Nanobody mutations against a PemK/MazF family toxin

The target is a type II toxin-antitoxin system PemK/MazF family toxin from Actinomycetes, possibly a single domain of it.

Target sequence: MSPFHSPIRGQVYEVDIEGIGRKLWLVVSNNGRNSALDSVLAVRFTTSEKKERDSIVRVDPRNGEQFNGRILCDDVMVLYKEELGPPKGGITKTTMRQVDLALAAALGLDLDWIARQRRP

Starting nanobody, numbered sequentially along the chain: QVKLQQSGGGLVQPGGSLRLSCAASESLSGFLSMGWYRQAPGNQRELVATIVIGGQTYYADSVKGRFTISRDNAKNTVYLQMNNLEPGDTAVYYCNLSSVGSDDNVYDYWGQGTQVTVSS

Folding the sequences together gives this model.
């Protein structure tokens, strides 16, 4: 059981998942869901080198980040709050905007079409 | 090999203060988070406080407002300032550092433990 309050979009947690291991995960679900439900949606963080893809976001301390690695937005999982380990920090707002684009790419979302539907 | 040397425990009266120190054999910048855990006889080890590499801090509810975690990167040392101590704070306190290996797993390194005793 975590002694911390509700997880927030952009926070990084350690999570130990049977079969996967004790890895870092970035919360990407909206804060309404994060506060109301017993689970969050998260994507995996890796220090491994990866080919450039629209669904992968580089995180670099030279750009003001505390982490050094890559966010794999293809690797979306449901994580239960009771299984969240210690918090490990957060991702900047600037990088989280890149995560938004990477999630859209991973999920095949047509952002131009969506934007046109919201206009009067 | 990371070595953690703890100091600063002891016997104190209720309402008193102590400062725990944990000196690392390597730079703190190589770790994601630094923290303090405690274990009283007959209990499981519990998280007390953590500070992540970016400077954010997290505390157990039982110590909020009384304990302060901090670090000195130049000395590779993590501190726990404990004020207004209560008999319930009596435990062996362990410092912890966490890192991410090349396999993306989180690894923990522990200090030797230091006894804190708050006499009733």
């Amino acid at each position: 059981m975590s002694p911390f309050h509700s997880p927030i979009r952009g926070q990084v947690y350690e999570v130990d998942i049977e079969g996967i291991g004790r890895k870092l995960w970035l919360v990407v679900s909206n804060n309404g869901r994060n506060s109301a439900l017993d689970s969050v949606l998260a994507v995996r963080f890796t220090t491994s080198e990866k080919k450039e893809r629209d669904s992968i976001v580089r995180v670099d301390p030279r750009n003001g980040e505390q982490f050094n690695g890559r966010i794999l937005c293809d690797d979306v999982m449901v994580l239960y709050k009771e299984e969240l380990g210690p918090p490990k920090g957060g991702i900047t707002k600037t990088t989280m905007r890149q995560v938004d684009l990477a999630l859209a790419a991973a999920l095949g979302l047509d952002l131009d079409w969506i934007a046109r539907q919201r206009r009067p | 090999q990371v070595k953690l040397q703890q100091s600063g425990g002891g016997l104190v009266q209720p309402g008193g203060s102590l400062r725990l120190s944990c000196a690392a054999s390597e730079s703190l910048s190589g770790f994601l988070s630094m923290g303090w855990y405690r274990q009283a006889p007959g209990n499981q080890r519990e998280l007390v406080a953590t500070i992540v590499i970016g400077g954010q801090t997290y505390y157990a509810d039982s110590v909020k407002g009384r304990f302060t975690i901090s670090r000195d990167n130049a000395k590779n040392t993590v501190y726990l300032q404990m004020n207004n101590l209560e008999p319930g704070d009596t435990a062996v306190y362990y410092c912890n550092l966490s890192s991410v290996g090349s396999d993306d797993n989180v690894y923990d390194y522990w200090g030797q433990g230091t006894q804190v005793t708050v006499s009733s």

All structures and binding outcomes here are computed predictions, not measurements.

1. The first candidate carries G101P in CDR3, where the glycine has no steady contact with the target. Predicted binding is weaker, and the starting design remains the baseline. The variant cannot be placed reliably, perhaps because proline restricts the loop backbone in a way this arrangement does not accommodate.

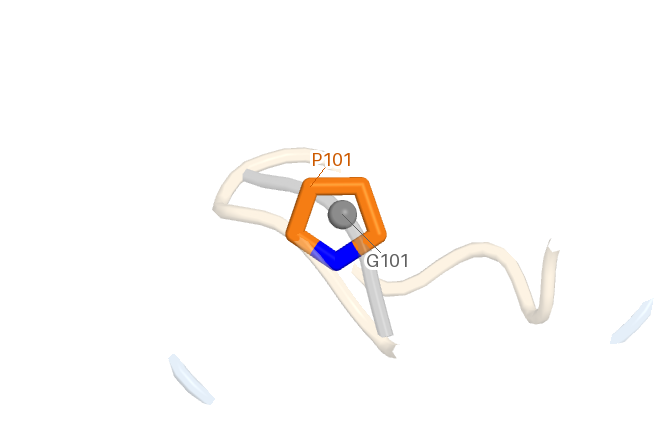
G101P, with no target residue near enough to draw; close-ups show old side chains in gray, new ones in orange and target residues in blue. Each close-up shows one of several predicted models, with close polar atoms joined by dashes; the text counts only contacts that most of the models share.

2. V52Y enlarges a CDR2 residue that only grazes target Q66. Predicted binding is about the same, so the baseline stands. The tyrosine lies against target Q66, F67, K88 and G89 and hydrogen-bonds to the K88 backbone, while binder V100 reaches target T47. These added contacts bring no evident advantage.

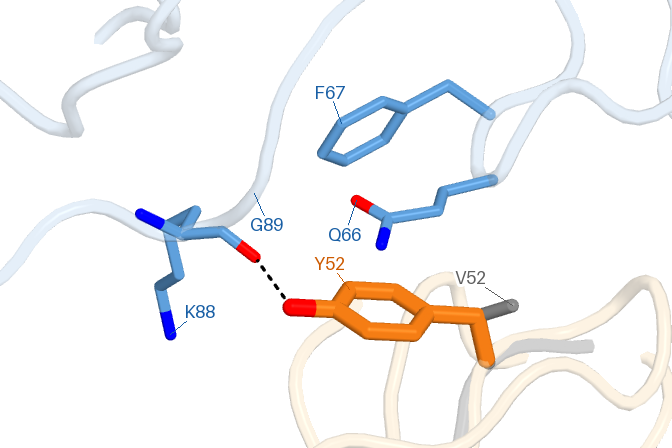
V52Y with target Q66, F67, K88 and G89, the old binder overlaid on the new pose.

3. Y58N+S98G replaces a CDR2 tyrosine that brushes target Q11 and G89 and a CDR3 serine that hydrogen-bonds to target K88. The pair makes predicted binding much weaker and is dropped. No dependable pose emerges. Glycine has no hydroxyl to offer the lysine, but losing the aromatic ring could also contribute.

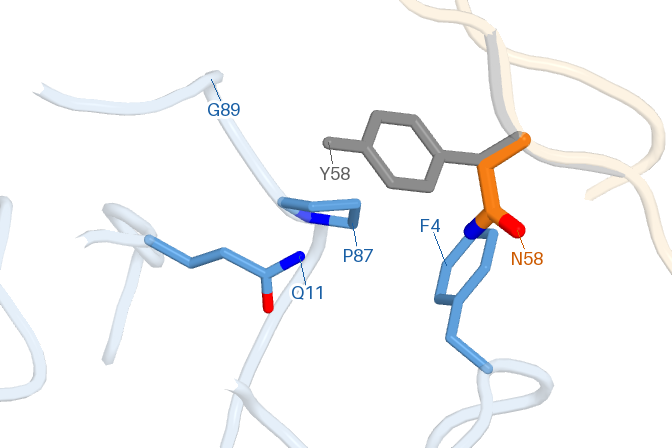
Y58N on the baseline pose, with target F4, Q11, P87 and G89.

4. S99T adds a methyl group to a CDR3 residue with no persistent target contact. Predicted binding is stronger, and this candidate becomes the baseline. The threonine also stays clear of the target, but binder V106 gains a further backbone hydrogen bond with target R22. The branched side chain may help indirectly by steadying the loop.

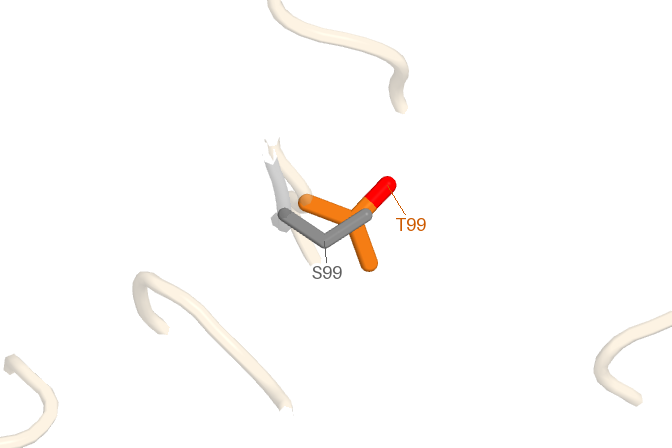
S99T, with no target residue near enough to draw.

5. In T50P+Y58F+S102R+V106I, the original CDR2 residues T50 and Y58 respectively skim and rest on target P87. In CDR3, S102 grazes target S48, and V106 contacts target E14, R22 and L24, with backbone hydrogen bonds to R22. The result is weaker predicted binding, and the baseline is kept. P50 loses contact, F58 moves to target F4, R102 remains marginal, and I106 keeps the valine's contacts while adding target K23. Proline may disturb the strand at position 50, though its effect is not isolated.

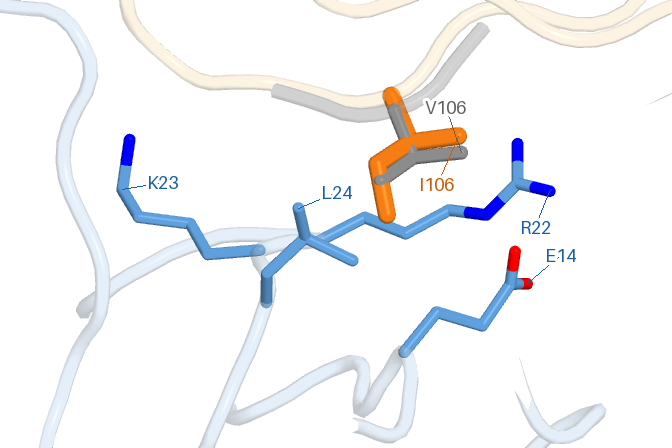
V106I with target E14, R22, K23 and L24.

6. The next candidate is L32Y+Y58A+S98T+D108E. Binder L32, in CDR1, sits against target L24, F67 and K88; Y58 rests on target P87; and S98 hydrogen-bonds to target K88. D108, in CDR3, forms a salt bridge with target R22 near the like-charged E14. Predicted binding is far weaker, and none is retained. The pose is uncertain; crowding at position 32 and lost surface at 58 are both plausible causes.

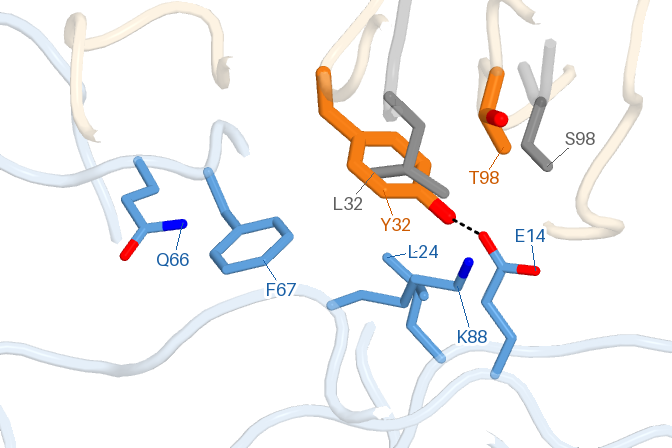
L32Y and S98T with target E14, L24, Q66, F67 and K88.

7. S33T+V52G alters a CDR1 serine that hydrogen-bonds to target K88 and a valine now lying against target K88 and G89. Predicted binding becomes much stronger, making this the new baseline. T33 only grazes K88 and G52 only grazes target Q66, but the pose shifts. Framework Y37 meets target P86 and hydrogen-bonds to the P87 backbone, while binder L47 moves from target F4 to P87. The benefit probably comes from this reseating and cannot be assigned to either mutation.

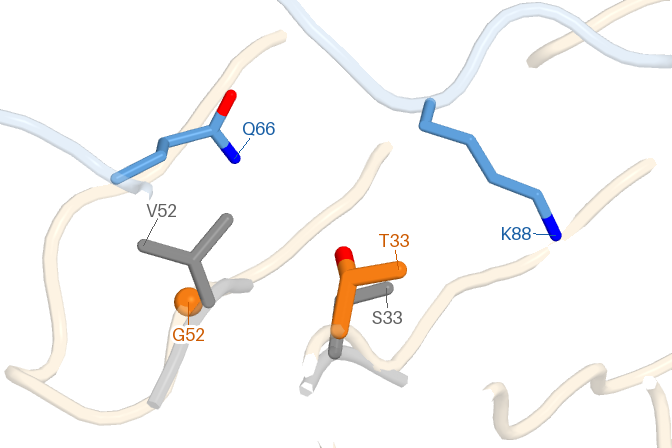
V52G and S33T with target Q66 and K88, the old binder overlaid on the new pose.

8. G52T+I53T+Q56V+G101P spans CDR2 and CDR3. Binder G52 brushes target Q66, I53 brushes P61 and Q66, and G101 has no steady partner. Binder Q56 hydrogen-bonds to the target P61 backbone and lies along G64, E65 and Q66. Predicted binding is stronger, and all four enter the baseline. The pose shifts again: T52 meets Q66, V56 contacts E65 and makes a backbone hydrogen bond with Q66, and T53 is free. P101 settles against target E14, R22 and L24, while framework Q44 and R45 engage target P3 and F4. Proline was unfavorable alone in candidate 1, so its value seems to depend on the surrounding residues and pose.

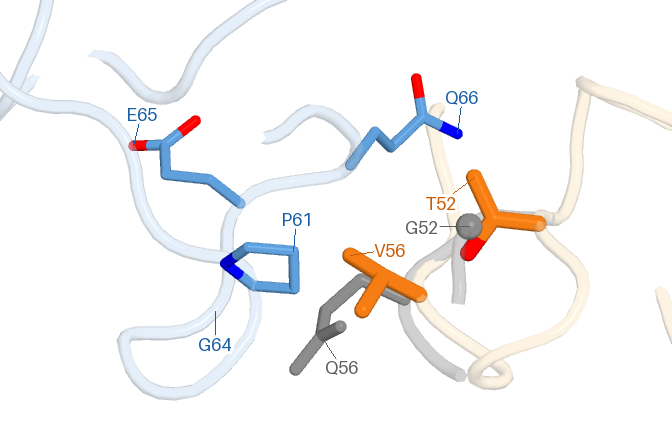
Q56V and G52T with target P61, G64, E65 and Q66.

9. Y58F+N96R+S98T+Y107R changes binder Y58, now over target G89 and G90, and N96, which skims target P86. It also replaces S98, hydrogen-bonded to target K88, and CDR3 Y107, which lies against target E14 and R22. Much weaker predicted binding leaves the baseline in place. No reliable complex is obtained, possibly because the added arginines repel target K88 and R22.

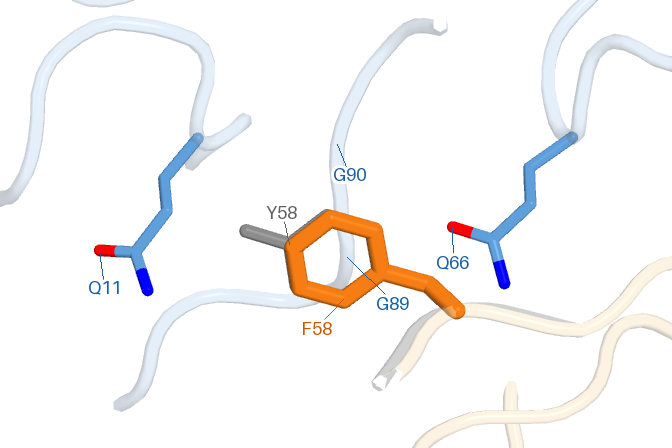
Y58F on the baseline pose, with target Q11, Q66, G89 and G90.

10. In T50Q+T57Y+S98D+S102G, the old T50 hydrogen-bonds to target Q66 and the K88 backbone, and S98 to K88. Binder T57 and S102 lightly touch target Q66 and R22, respectively. This set is discarded, as predicted binding is far weaker. Its placement is unresolved. Aspartate could in principle pair with K88, but the longer side chain at position 50 may not fit where threonine bonds at close range.

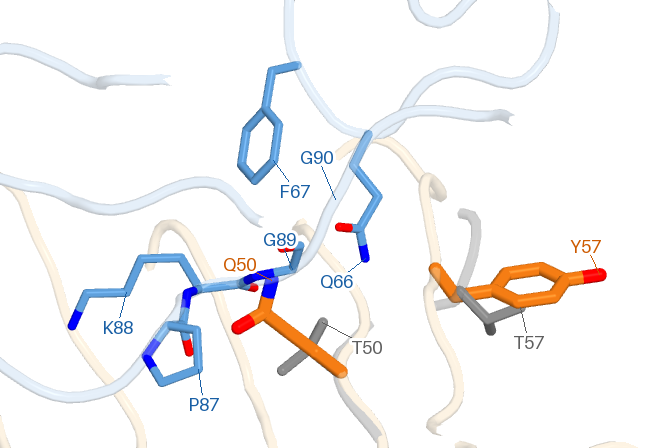
T50Q and T57Y on the baseline pose, with target Q66, F67 and P87 to G90.

11. I51R+Y58F modifies CDR2, where I51 grazes target Q66 and Y58 covers target G89 and G90. Predicted binding is much weaker, and the baseline is unchanged. Both replacements keep those contacts, although binder T33 loses target F67 and binder Q44 loses its links to target F4 and H5. Local contacts do not explain the drop. Position 51 usually faces the nanobody core, where arginine would be poorly tolerated, but the missing hydroxyl at 58 may matter too.

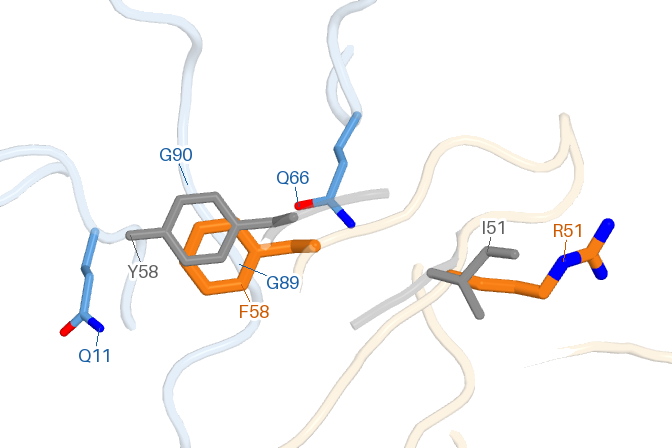
Y58F and I51R with target Q11, Q66, G89 and G90.

12. D108T replaces an aspartate that now rests on target P86 and forms a salt bridge with target K88. This single mutation gives far weaker predicted binding and is not kept. No pose can be assigned with confidence. Threonine is neutral and branched, so either the lost charge pairing or the altered shape could be responsible.

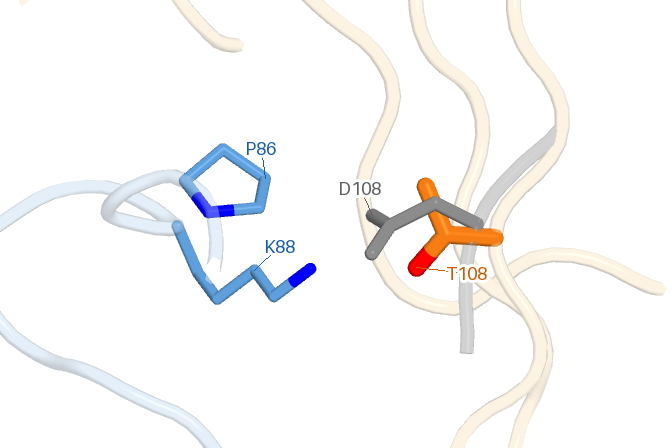
D108T on the baseline pose, with target P86 and K88.

13. T50W+Y58Q+Y107Q+D108W substitutes the binder residues that respectively contact target Q66 and K88, G89 and G90, E14 and R22, and P86 and K88. The baseline again stands, with predicted binding much weaker for the candidate. Its pose is undetermined. Bulky tryptophans displace small polar partners of K88 while both tyrosine rings are removed, and any of these changes could be costly.

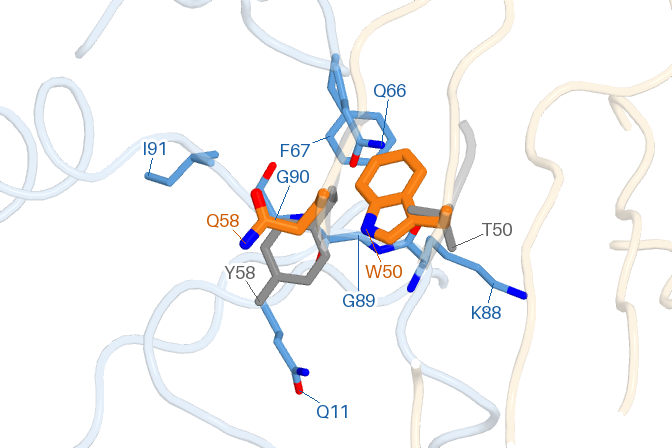
T50W and Y58Q on the baseline pose, with target Q11, Q66, F67, K88 and neighbors.

14. T33L+T50N+D104S+Y107I involves binder T33, which lies against target F67 and K88, and T50, hydrogen-bonded to Q66 and K88. In CDR3, the D104 backbone bonds to target R22, and Y107 flanks E14 and R22. Predicted binding is far weaker, so nothing carries forward. The complex is not reliably modelled; the space around K88 may suit the compact threonines better than their replacements.

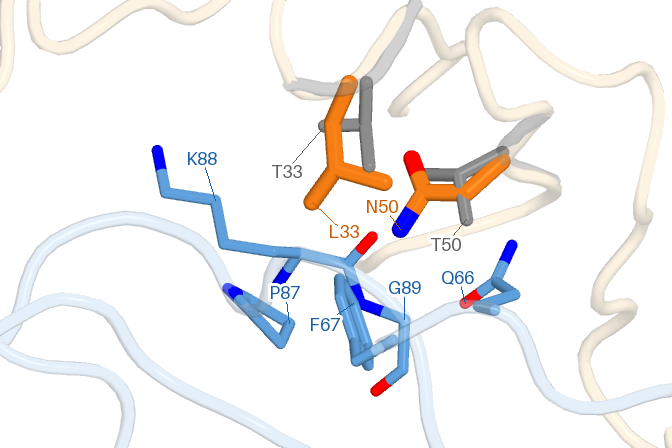
T50N and T33L on the baseline pose, with target Q66, F67, P87, K88 and G89.

15. T57K+T99V changes binder T57, at the edge of target Q66, and T99, which now hydrogen-bonds to target R22 through both backbone and side chain. The pair yields much weaker predicted binding and is set aside. K57 stays peripheral, V99 loses steady contact, and binder T50 loses its backbone bond to Q66. Valine resembles threonine in shape but lacks its hydroxyl, suggesting a role for that group, although T57K is not tested separately.

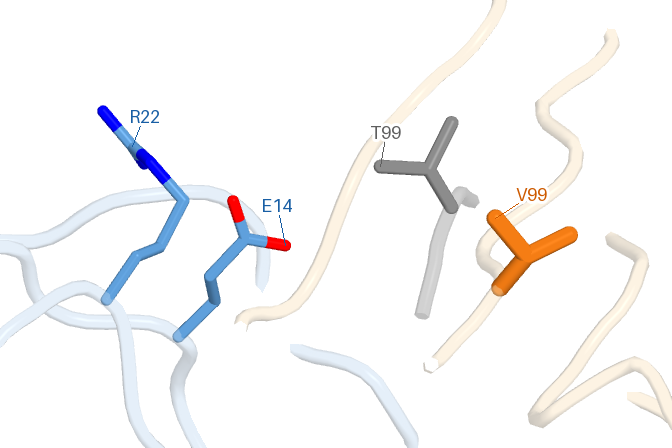
T99V with target E14 and R22.

16. D108N turns the carboxylate that pairs with target K88, beside P86, into an amide. Predicted binding is far weaker, and the aspartate stays. N108 hydrogen-bonds to target E14 and K88, but the salt bridge is gone, binder L32 and T33 lose target F67, and T33 also loses K88. Because asparagine is nearly the same size, this result and D108T together point to the negative charge as important.

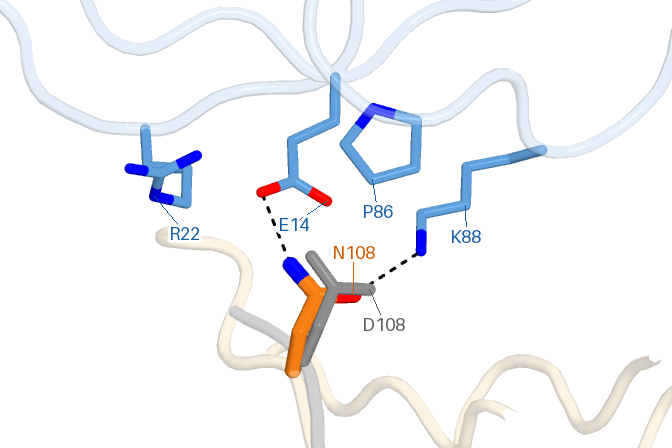
D108N with target E14, R22, P86 and K88, the old binder overlaid on the new pose.

17. L32V+I51T+Y107S+D108N combines that amide substitution with smaller side chains elsewhere. Binder L32 contacts target L24, F67 and K88, I51 grazes Q66, Y107 lies against E14 and R22, and D108 pairs with K88. Predicted binding is much weaker, and the baseline holds. V32 and S107 lose steady contact, probably for lack of reach, and T51 stays marginal. N108 touches target P86 and hydrogen-bonds to E14 and K88. Since D108N is strongly unfavorable alone, the cost of the others is unclear.

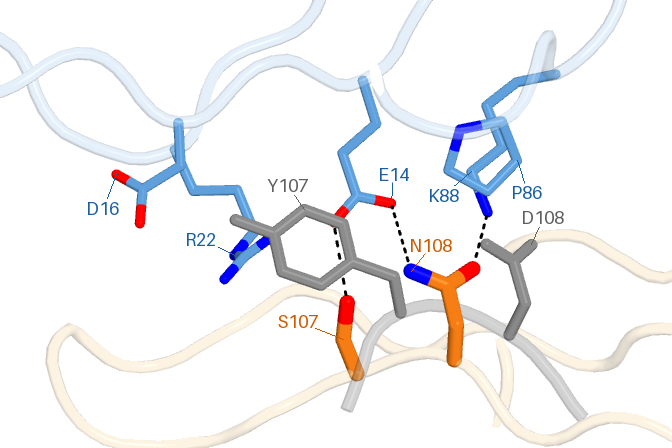
D108N and Y107S with target E14, D16, R22, P86 and K88.

The best design is candidate 8, which carries S33T+V52T+I53T+Q56V+S99T+G101P relative to the start. Its interface is confidently modelled, and its predicted binding is much stronger than that of the starting nanobody.

Final sequence: QVKLQQSGGGLVQPGGSLRLSCAASESLSGFLTMGWYRQAPGNQRELVATITTGGVTYYADSVKGRFTISRDNAKNTVYLQMNNLEPGDTAVYYCNLSTVPSDDNVYDYWGQGTQVTVSS

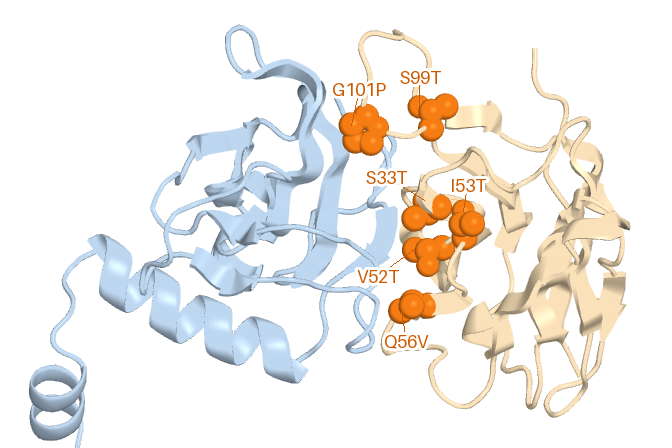
The final complex, with the target in pale blue, the binder in pale orange and side chains that differ from the start as orange spheres.

The predictions favor a binder that surrounds target K88 with a negative charge at position 108, small hydroxyl-bearing residues at 33, 50 and 98, and a leucine at 32 that also reaches target L24 and F67. The aspartate has the most direct support; preferences at the other positions rest on combined mutations. Around target E14 and R22, the favored CDR3 offers threonine at 99, backbone hydrogen bonds, tyrosine at 107 and, in the final pose, proline at 101.

In CDR2, compact T52 and V56 suit target Q66, and Y58 covers G89 and G90. Every candidate replacing that tyrosine has weaker predicted binding, though none changes it alone. The framework completes the interface: binder Y37, L47 and W110 present hydrophobic surface to the target P86–P87 segment, while Q44 and R45 hydrogen-bond to the backbone of the target's N-terminal loop.

The predictions argue most clearly against neutralizing binder D108 and, more tentatively, against enlarging T50, shrinking L32 or Y107, or adding positive charge near target K88 and R22. Extra contacts alone do not ensure stronger predicted binding, as V52Y shows.